The target is the RNase III domain of ribonuclease 3 from Corynebacterium glutamicum.

Target sequence: VDHQPLLDHLGVDIQRDLLVLALTHRSFANENGMLPNNERLEFLGDAVLGLSVANKLYEQYPSSPESDVSKMRASIVSRYGLADIAREIDLGNHILLGKGELLTEGRSKDSILADTTEALFGAIFRQHG

Starting minibinder: MTKTERMFNEAKRAVEEAERDGATVEEAERIVDMFEDVLDDLDPQMREHGEYASDADAQHYLDAKQLRFRAERLRREARARAAQ

The predicted pose of the binder on its target:
């Protein structure tokens, strides 16, 4: 699959190996000789997004108590929220999924879309800081 | 205590015990699934209402994500041991 449309949506460049790693779901990795999967990039991306969203909310809602900001952050980085972002950039067509996940419509599952979105932001952070 | 709180507390206890005592691949996968169940229990609130029902539910979602990463680490470590 040509990944250039995805990179164009993101507005950044990502080295191919790092991009492919971010797009590699555990199901694909397991079926292909236990390749590295995107779980560690997802972990990094969760931290990156959490910080970025918290900072933005701090700036936008200076009068809001921490509990309201925390609830807003949880909503933005929720499965539903991140899957919505993933659909805007057509992420599902780029994810490497195992046969079982493909048969159960894995390209459109909110959990997979959300986790892969985090992995992508982890990859962006790894390359660009 | 709500169903979500029970599910969360059970999953949290399971991951903490496994970190202390070790886990097989099967045990680690079960713990990951427990957190997936917590997240799935909370997800309909966002789909239907655009927000979590309470501050506690929002915090449980964030905490469950973090604890799931710990369970996934246990799974990776167990797989590495089993491969030796």
């Amino acid at each position: 699959v040509d990944h250039q449309p995805l990179l164009d949506h993101l507005g950044v460049d990502i080295q191919r190996d790092l991009l492919v790693l971010a797009l590699t779901h555990r199901s694909f990795a397991n079926e292909n000789g236990m390749l590295p999967n995107n779980e560690r990039l997802e972990f990094l991306g969760d931290a990156v997004l959490g910080l970025s969203v918290a900072n933005k909310l701090y700036e936008q809602y200076p009068s809001s108590p921490e509990s309201d900001v925390s609830k807003m952050r949880a909503s933005i980085v929720s499965r539903y929220g991140l899957a919505d972002i993933a659909r805007e950039i057509d992420l599902g067509n780029h994810i490497l999924l195992g046969k079982g996940e493909l048969l159960t419509e894995g390209r459109s599952k909110d959990s997979i879309l959300a986790d892969t979105t985090e992995a992508l932001f982890g990859a962006i952070f790894r390359q660009h800081g | 205590m709500t169903k979500t709180e029970r599910m969360f507390n059970e999953a949290k206890r399971a991951v903490e015990e496994a970190e202390r005592d070790g886990a097989t691949v099967e045990e680690a996968e079960r713990i990951v699934d427990m957190f997936e169940d917590v997240l799935d229990d909370l997800d309909p609130q966002m789909r239907e209402h655009g927000e979590y029902a309470s501050d506690a539910d929002a915090q449980h979602y964030l905490d469950a994500k973090q604890l799931r990463f710990r369970a996934e680490r246990l799974r990776r470590e167990a797989r590495a041991r089993a491969a030796q």

All structures and binding outcomes here are computed predictions, not measurements.

## Mutant 1

G to D at position 50 with F to L at position 69 sharply impairs predicted binding relative to the template (the best design so far, initially the starting binder). No reliable pose emerges. Loop residue G50 only grazes target S75, whereas F69 lies against target E42, F43 and D46. Losing either glycine's flexibility or the ring's packing could be responsible.

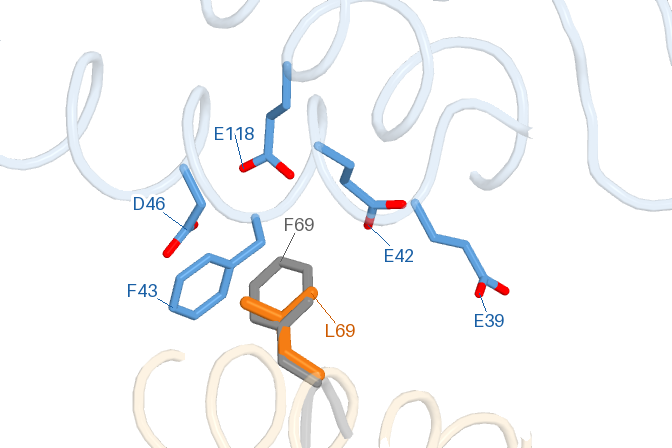
F to L at position 69, overlaid on the template pose near target E42, F43 and D46, with the old side chain gray, the new one orange and target residues blue. The close-ups each come from a single predicted structure, whose polar contacts are dashed; the text counts only contacts that most of the models share.

## Mutant 2

With D to I at position 55 and F to L at position 69, predicted binding is far weaker than for the template, and the pose is uncertain. D55 makes only marginal contact with target S67 and K71. The recurrence of L69 suggests, without proving, that leucine cannot replace the ring against target F43.

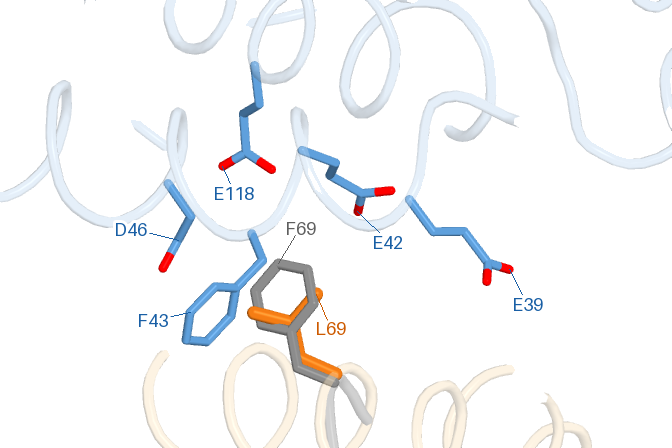
F to L at position 69, overlaid on the template pose near target E42, F43 and D46.

## Mutant 3

This mutant combines L to Q at position 39 and D to E at position 55; binding holds steady in the model. Q39 keeps the packing on target R79 and adds a hydrogen bond to it. E55 reaches target S67 but approaches the like-charged E66, so the effects may cancel. Neither mutation is retained.

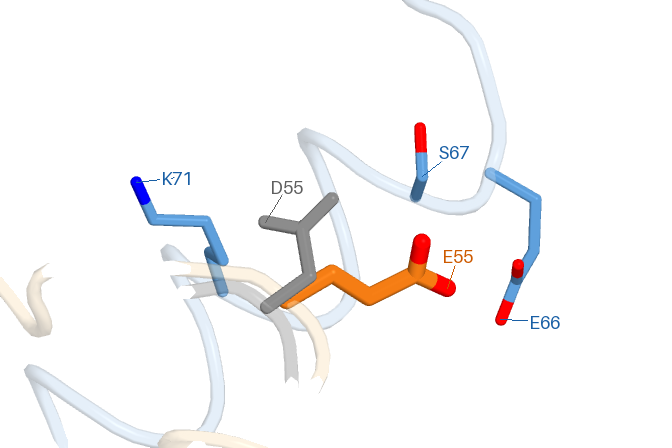
D to E at position 55, with target E66, S67 and K71.

## Mutant 4

M to V at position 46 with D to A at position 55 improves predicted binding. In helix 2, V46 rests on target S78 and Y80, where methionine met S75, and binder Y52 now packs on S75. In helix 3, A55 contacts target K71. Compact nonpolar side chains may fit both sites better, though their contributions are not separated. This mutant becomes the template.

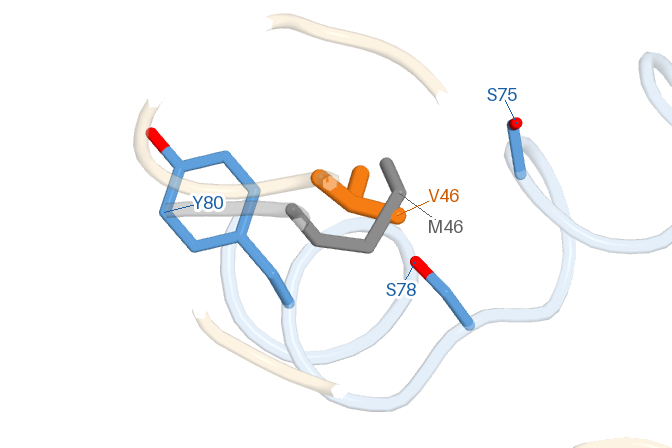
M to V at position 46, with target S75, S78 and Y80.

## Mutant 5

With Y to R at position 52, predicted binding is far weaker, and no dependable pose is found. From its loop, Y52 covers target A74, S75 and S78 and hydrogen-bonds through its backbone to K71. This patch of small residues probably suits an aromatic ring better than a flexible, charged chain.

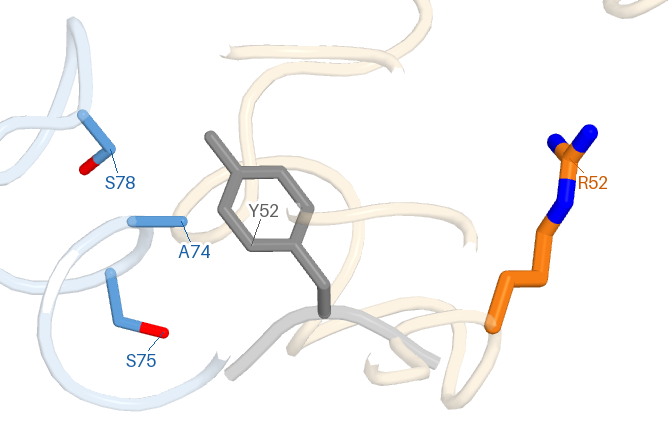
Y to R at position 52, overlaid on the template pose near target A74, S75 and S78.

## Mutant 6

Here E to A at position 36 accompanies Y to W at position 61; modelled binding drops steeply, leaving the pose unresolved. Alanine cannot form the salt bridge from E36 to target R79. Tryptophan may be too bulky where Y61 packs on target S78 and R79. Either could explain the loss.

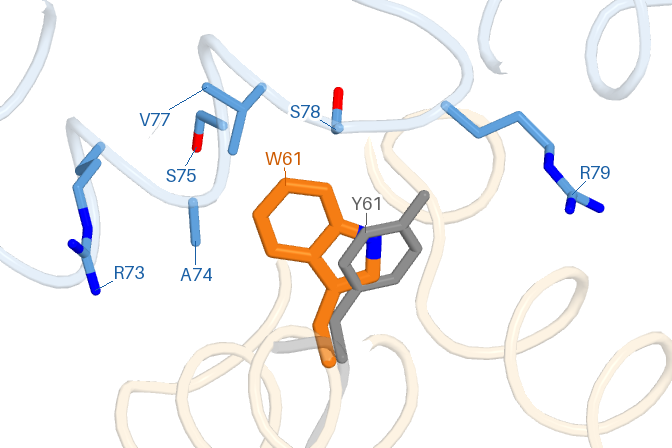
Y to W at position 61, overlaid on the template pose near target A74, V77, S78 and R79.

## Mutant 7

Y to W at position 52 with L to F at position 62 greatly impairs predicted binding, and the model cannot place the binder reliably. Both original residues pack on target A74 and both replacements are larger, so crowding is plausible.

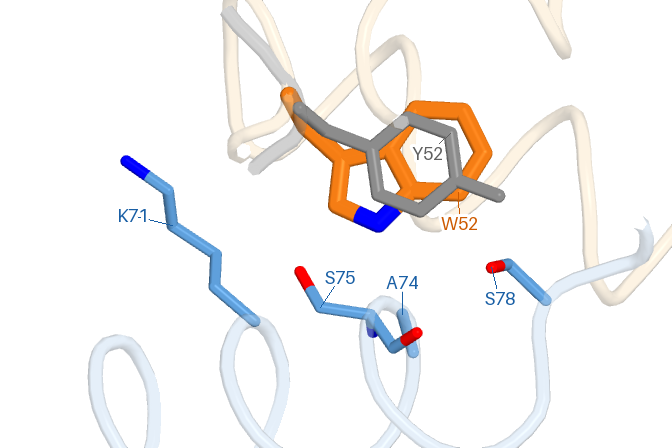
Y to W at position 52, with target K71, A74, S75 and S78.

## Mutant 8

With D to N at position 43, H to Y at position 60 and L to F at position 62, predicted binding is far weaker and the pose uncertain. D43 sits by target R79, Y80 and D110, while H60 has no stable target contact. Suspicion falls on F62, shared with mutant 7, which may not fit against target A74.

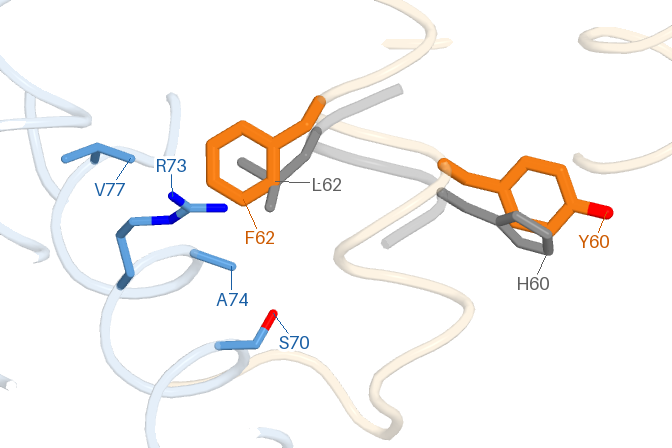
L to F at position 62 and H to Y at position 60, with target S70, R73, A74 and V77.

## Mutant 9

This mutant carries only Y to F at position 61; modelled binding drops sharply, with no reliable pose. The mutation removes the hydroxyl that hydrogen-bonds to the backbone of target R79, an anchor that this particular template may depend on.

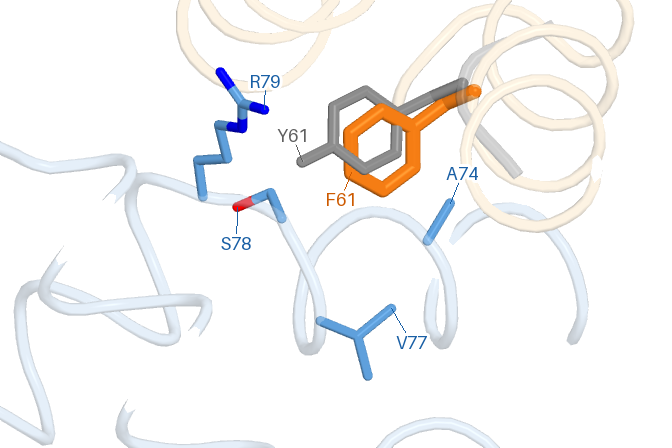
Y to F at position 61, with target A74, V77, S78 and R79.

## Mutant 10

E to P at position 36 with Q to L at position 66 severely impairs predicted binding and leaves the pose undefined. Proline forfeits the salt bridge to target R79 and may distort helix 2. Leucine cannot reproduce the hydrogen bond from Q66 to target D46. The effects cannot be separated.

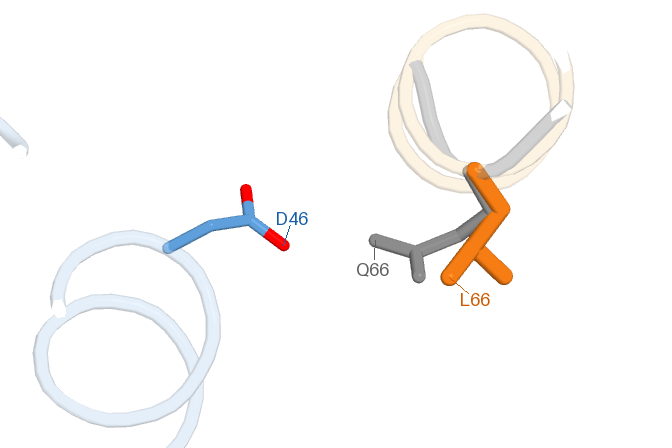
Q to L at position 66, overlaid on the template pose near target D46.

## Mutant 11

With Y to W at position 52 and R to K at position 68, predicted binding is about the same as for the template. W52 packs on target K71, A74 and S75, hydrogen-bonding to S75 and the K71 backbone. K68 keeps the salt bridge to target D115 but loses that to E42, and binder R47 no longer pairs with target D110. Tryptophan can evidently be accommodated, which further implicates F62 in mutant 7. The template is unchanged.

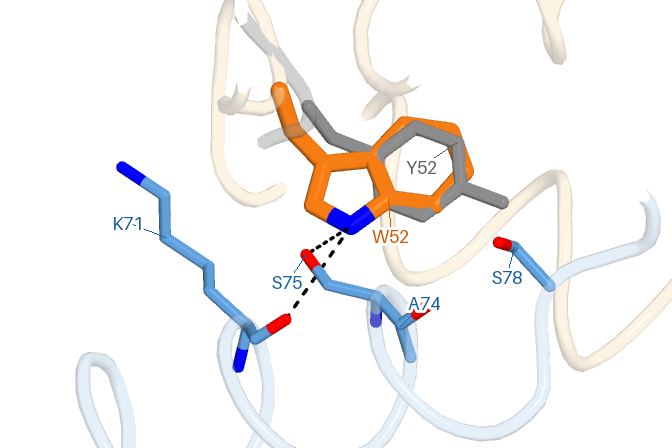
Y to W at position 52, with target K71, A74, S75 and S78.

## Mutant 12

The mutations are D to N at position 43, P to D at position 44 and E to F at position 72; modelled binding rises markedly. N43 hydrogen-bonds to target D110, which aspartate faced with a like charge, and keeps its bond to the Y80 backbone. F72 packs on target E39, where glutamate sat close to the acidic E39 and E42. Position 44 makes no lasting contact before or after.

Relief of charge repulsion is the likely explanation, outweighing a lost salt bridge between binder R76 and target E39, but no single mutation can be credited. All three enter the template.

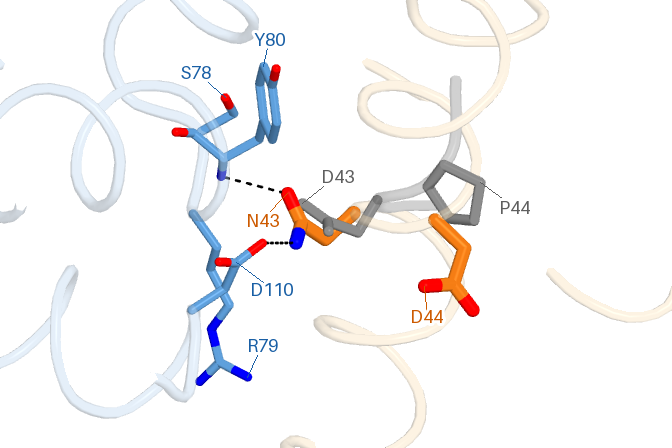
D to N at position 43 and P to D at position 44, with target S78, R79, Y80 and D110.

## Mutant 13

Y to F at position 61, made in the updated template, improves predicted binding and is retained. The ring gives up its contacts with target R79 and packs on A74, V77 and S78, a less polar setting that suits phenylalanine. The same mutation was strongly unfavorable in mutant 9. The changes from mutant 12 may make the hydroxyl dispensable, although the contacts do not establish how.

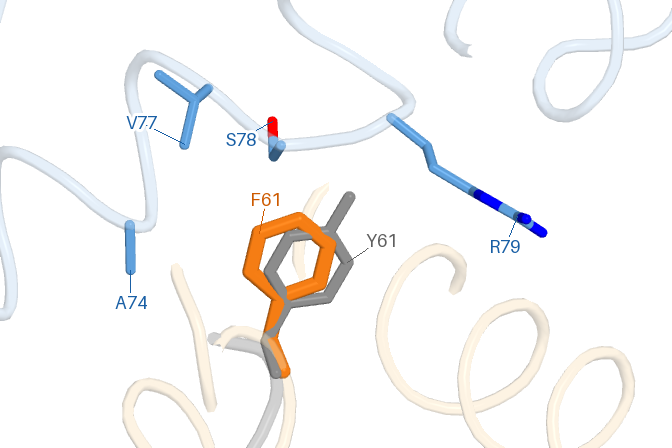
Y to F at position 61, with target A74, V77, S78 and R79.

## Mutant 14

With E to D at position 29, E to K at position 36 and F to Y at position 69, predicted binding is far weaker, without a dependable pose. The template's E29 and E36 form salt bridges with target R26 and R79, respectively. K36 would bring a positive charge toward that R79, and Y69 would add a hydroxyl near target F43. Either change could be costly.

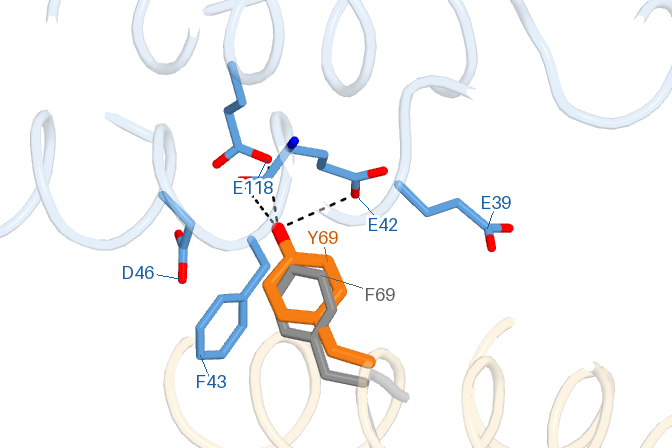
F to Y at position 69, with target E39, E42, F43, D46 and E118.

## Mutant 15

This mutant combines L to E at position 39, F to D at position 61 and L to Q at position 62; modelled binding falls steeply. Binder E39 gains a salt bridge to target R79. However, D61 loses the ring's packing on target A74, V77 and S78, and Q62 leaves A74 to merely brush target D46 and R73. Binder E51 and A58 also disengage from target K71. The lost hydrophobic packing probably outweighs the new charge pair.

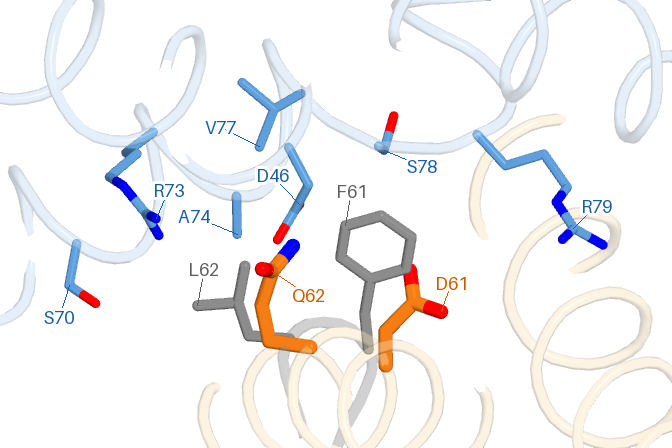
L to Q at position 62 and F to D at position 61, with target D46, R73, A74, V77 and S78.

## Mutant 16

E to D at position 29 leaves predicted binding essentially unchanged and is not retained. The shorter acid loses the salt bridge to target R26 and scarcely reaches it. That bridge therefore appears to contribute little, and D29 alone is unlikely to explain mutant 14.

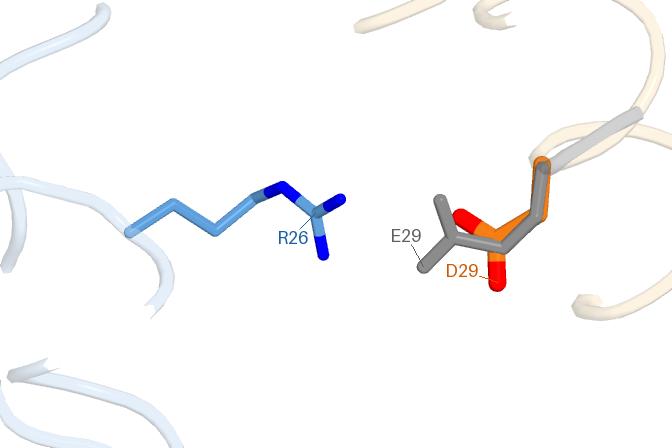
E to D at position 29, with target R26.

## Mutant 17

With F to L at position 61, F to L at position 72 and R to M at position 79, predicted binding is far weaker and the pose unresolved. The leucines replace rings that cover target A74, V77 and S78 (F61) and target E39 (F72). Binder R79 packs on target M34, near the like-charged R26. Reduced aromatic packing may outweigh any relief of that repulsion.

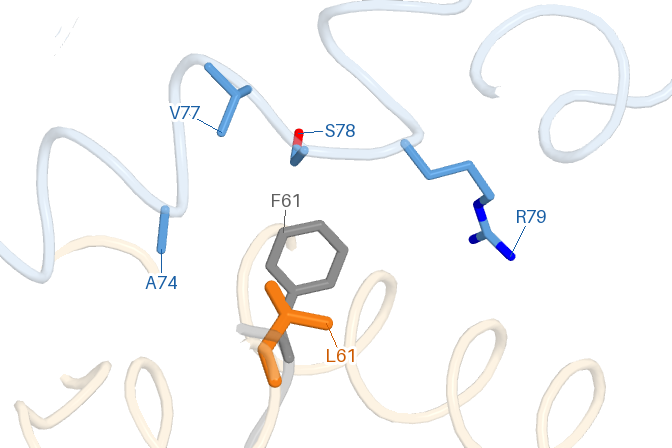
F to L at position 61, with target A74, V77, S78 and R79.

## Final design and interface requirements

The best design is mutant 13, predicted to bind far better than the starting binder and with a confidently modelled interface. It carries N43, D44, V46, A55, F61 and F72.

Final sequence: MTKTERMFNEAKRAVEEAERDGATVEEAERIVDMFEDVLDDLNDQVREHGEYASAADAQHFLDAKQLRFRAFRLRREARARAAQ

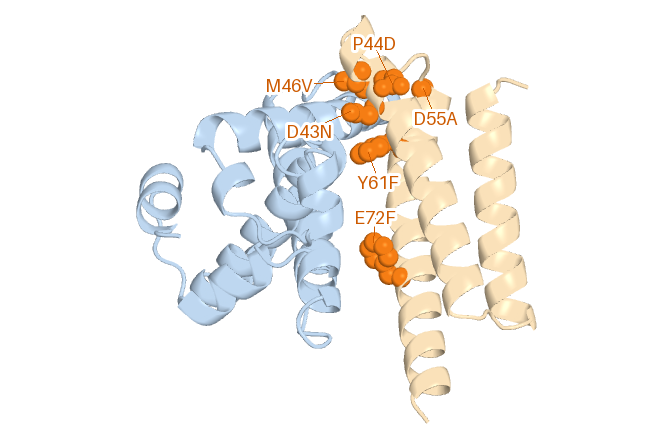
The final complex, with the target pale blue, the binder pale orange and side chains that differ from the start as orange spheres.

The predictions favor a hydrophobic center over target A74 to S78, with an aromatic residue at binder position 52, leucine at 62 and a six-membered ring at 61, where the choice of F or Y depends on the rest of the binder. Compact V46 and A55 flank this center, and F69 covers target F43.

Around it, they favor complementary charges: binder E36 and D40 toward target R79, and binder K65 and R68 toward target D46, E118, E42 and D115. Neutral residues appear preferable to acids at position 43, beside target D110, and at position 72, beside target E39 and E42.

The model disfavors arginine at position 52 and polar replacement of F61 and L62 together. Every mutant that alters E36, L62 or F69 also has much weaker predicted binding, so these residues are best preserved, although none is changed in isolation.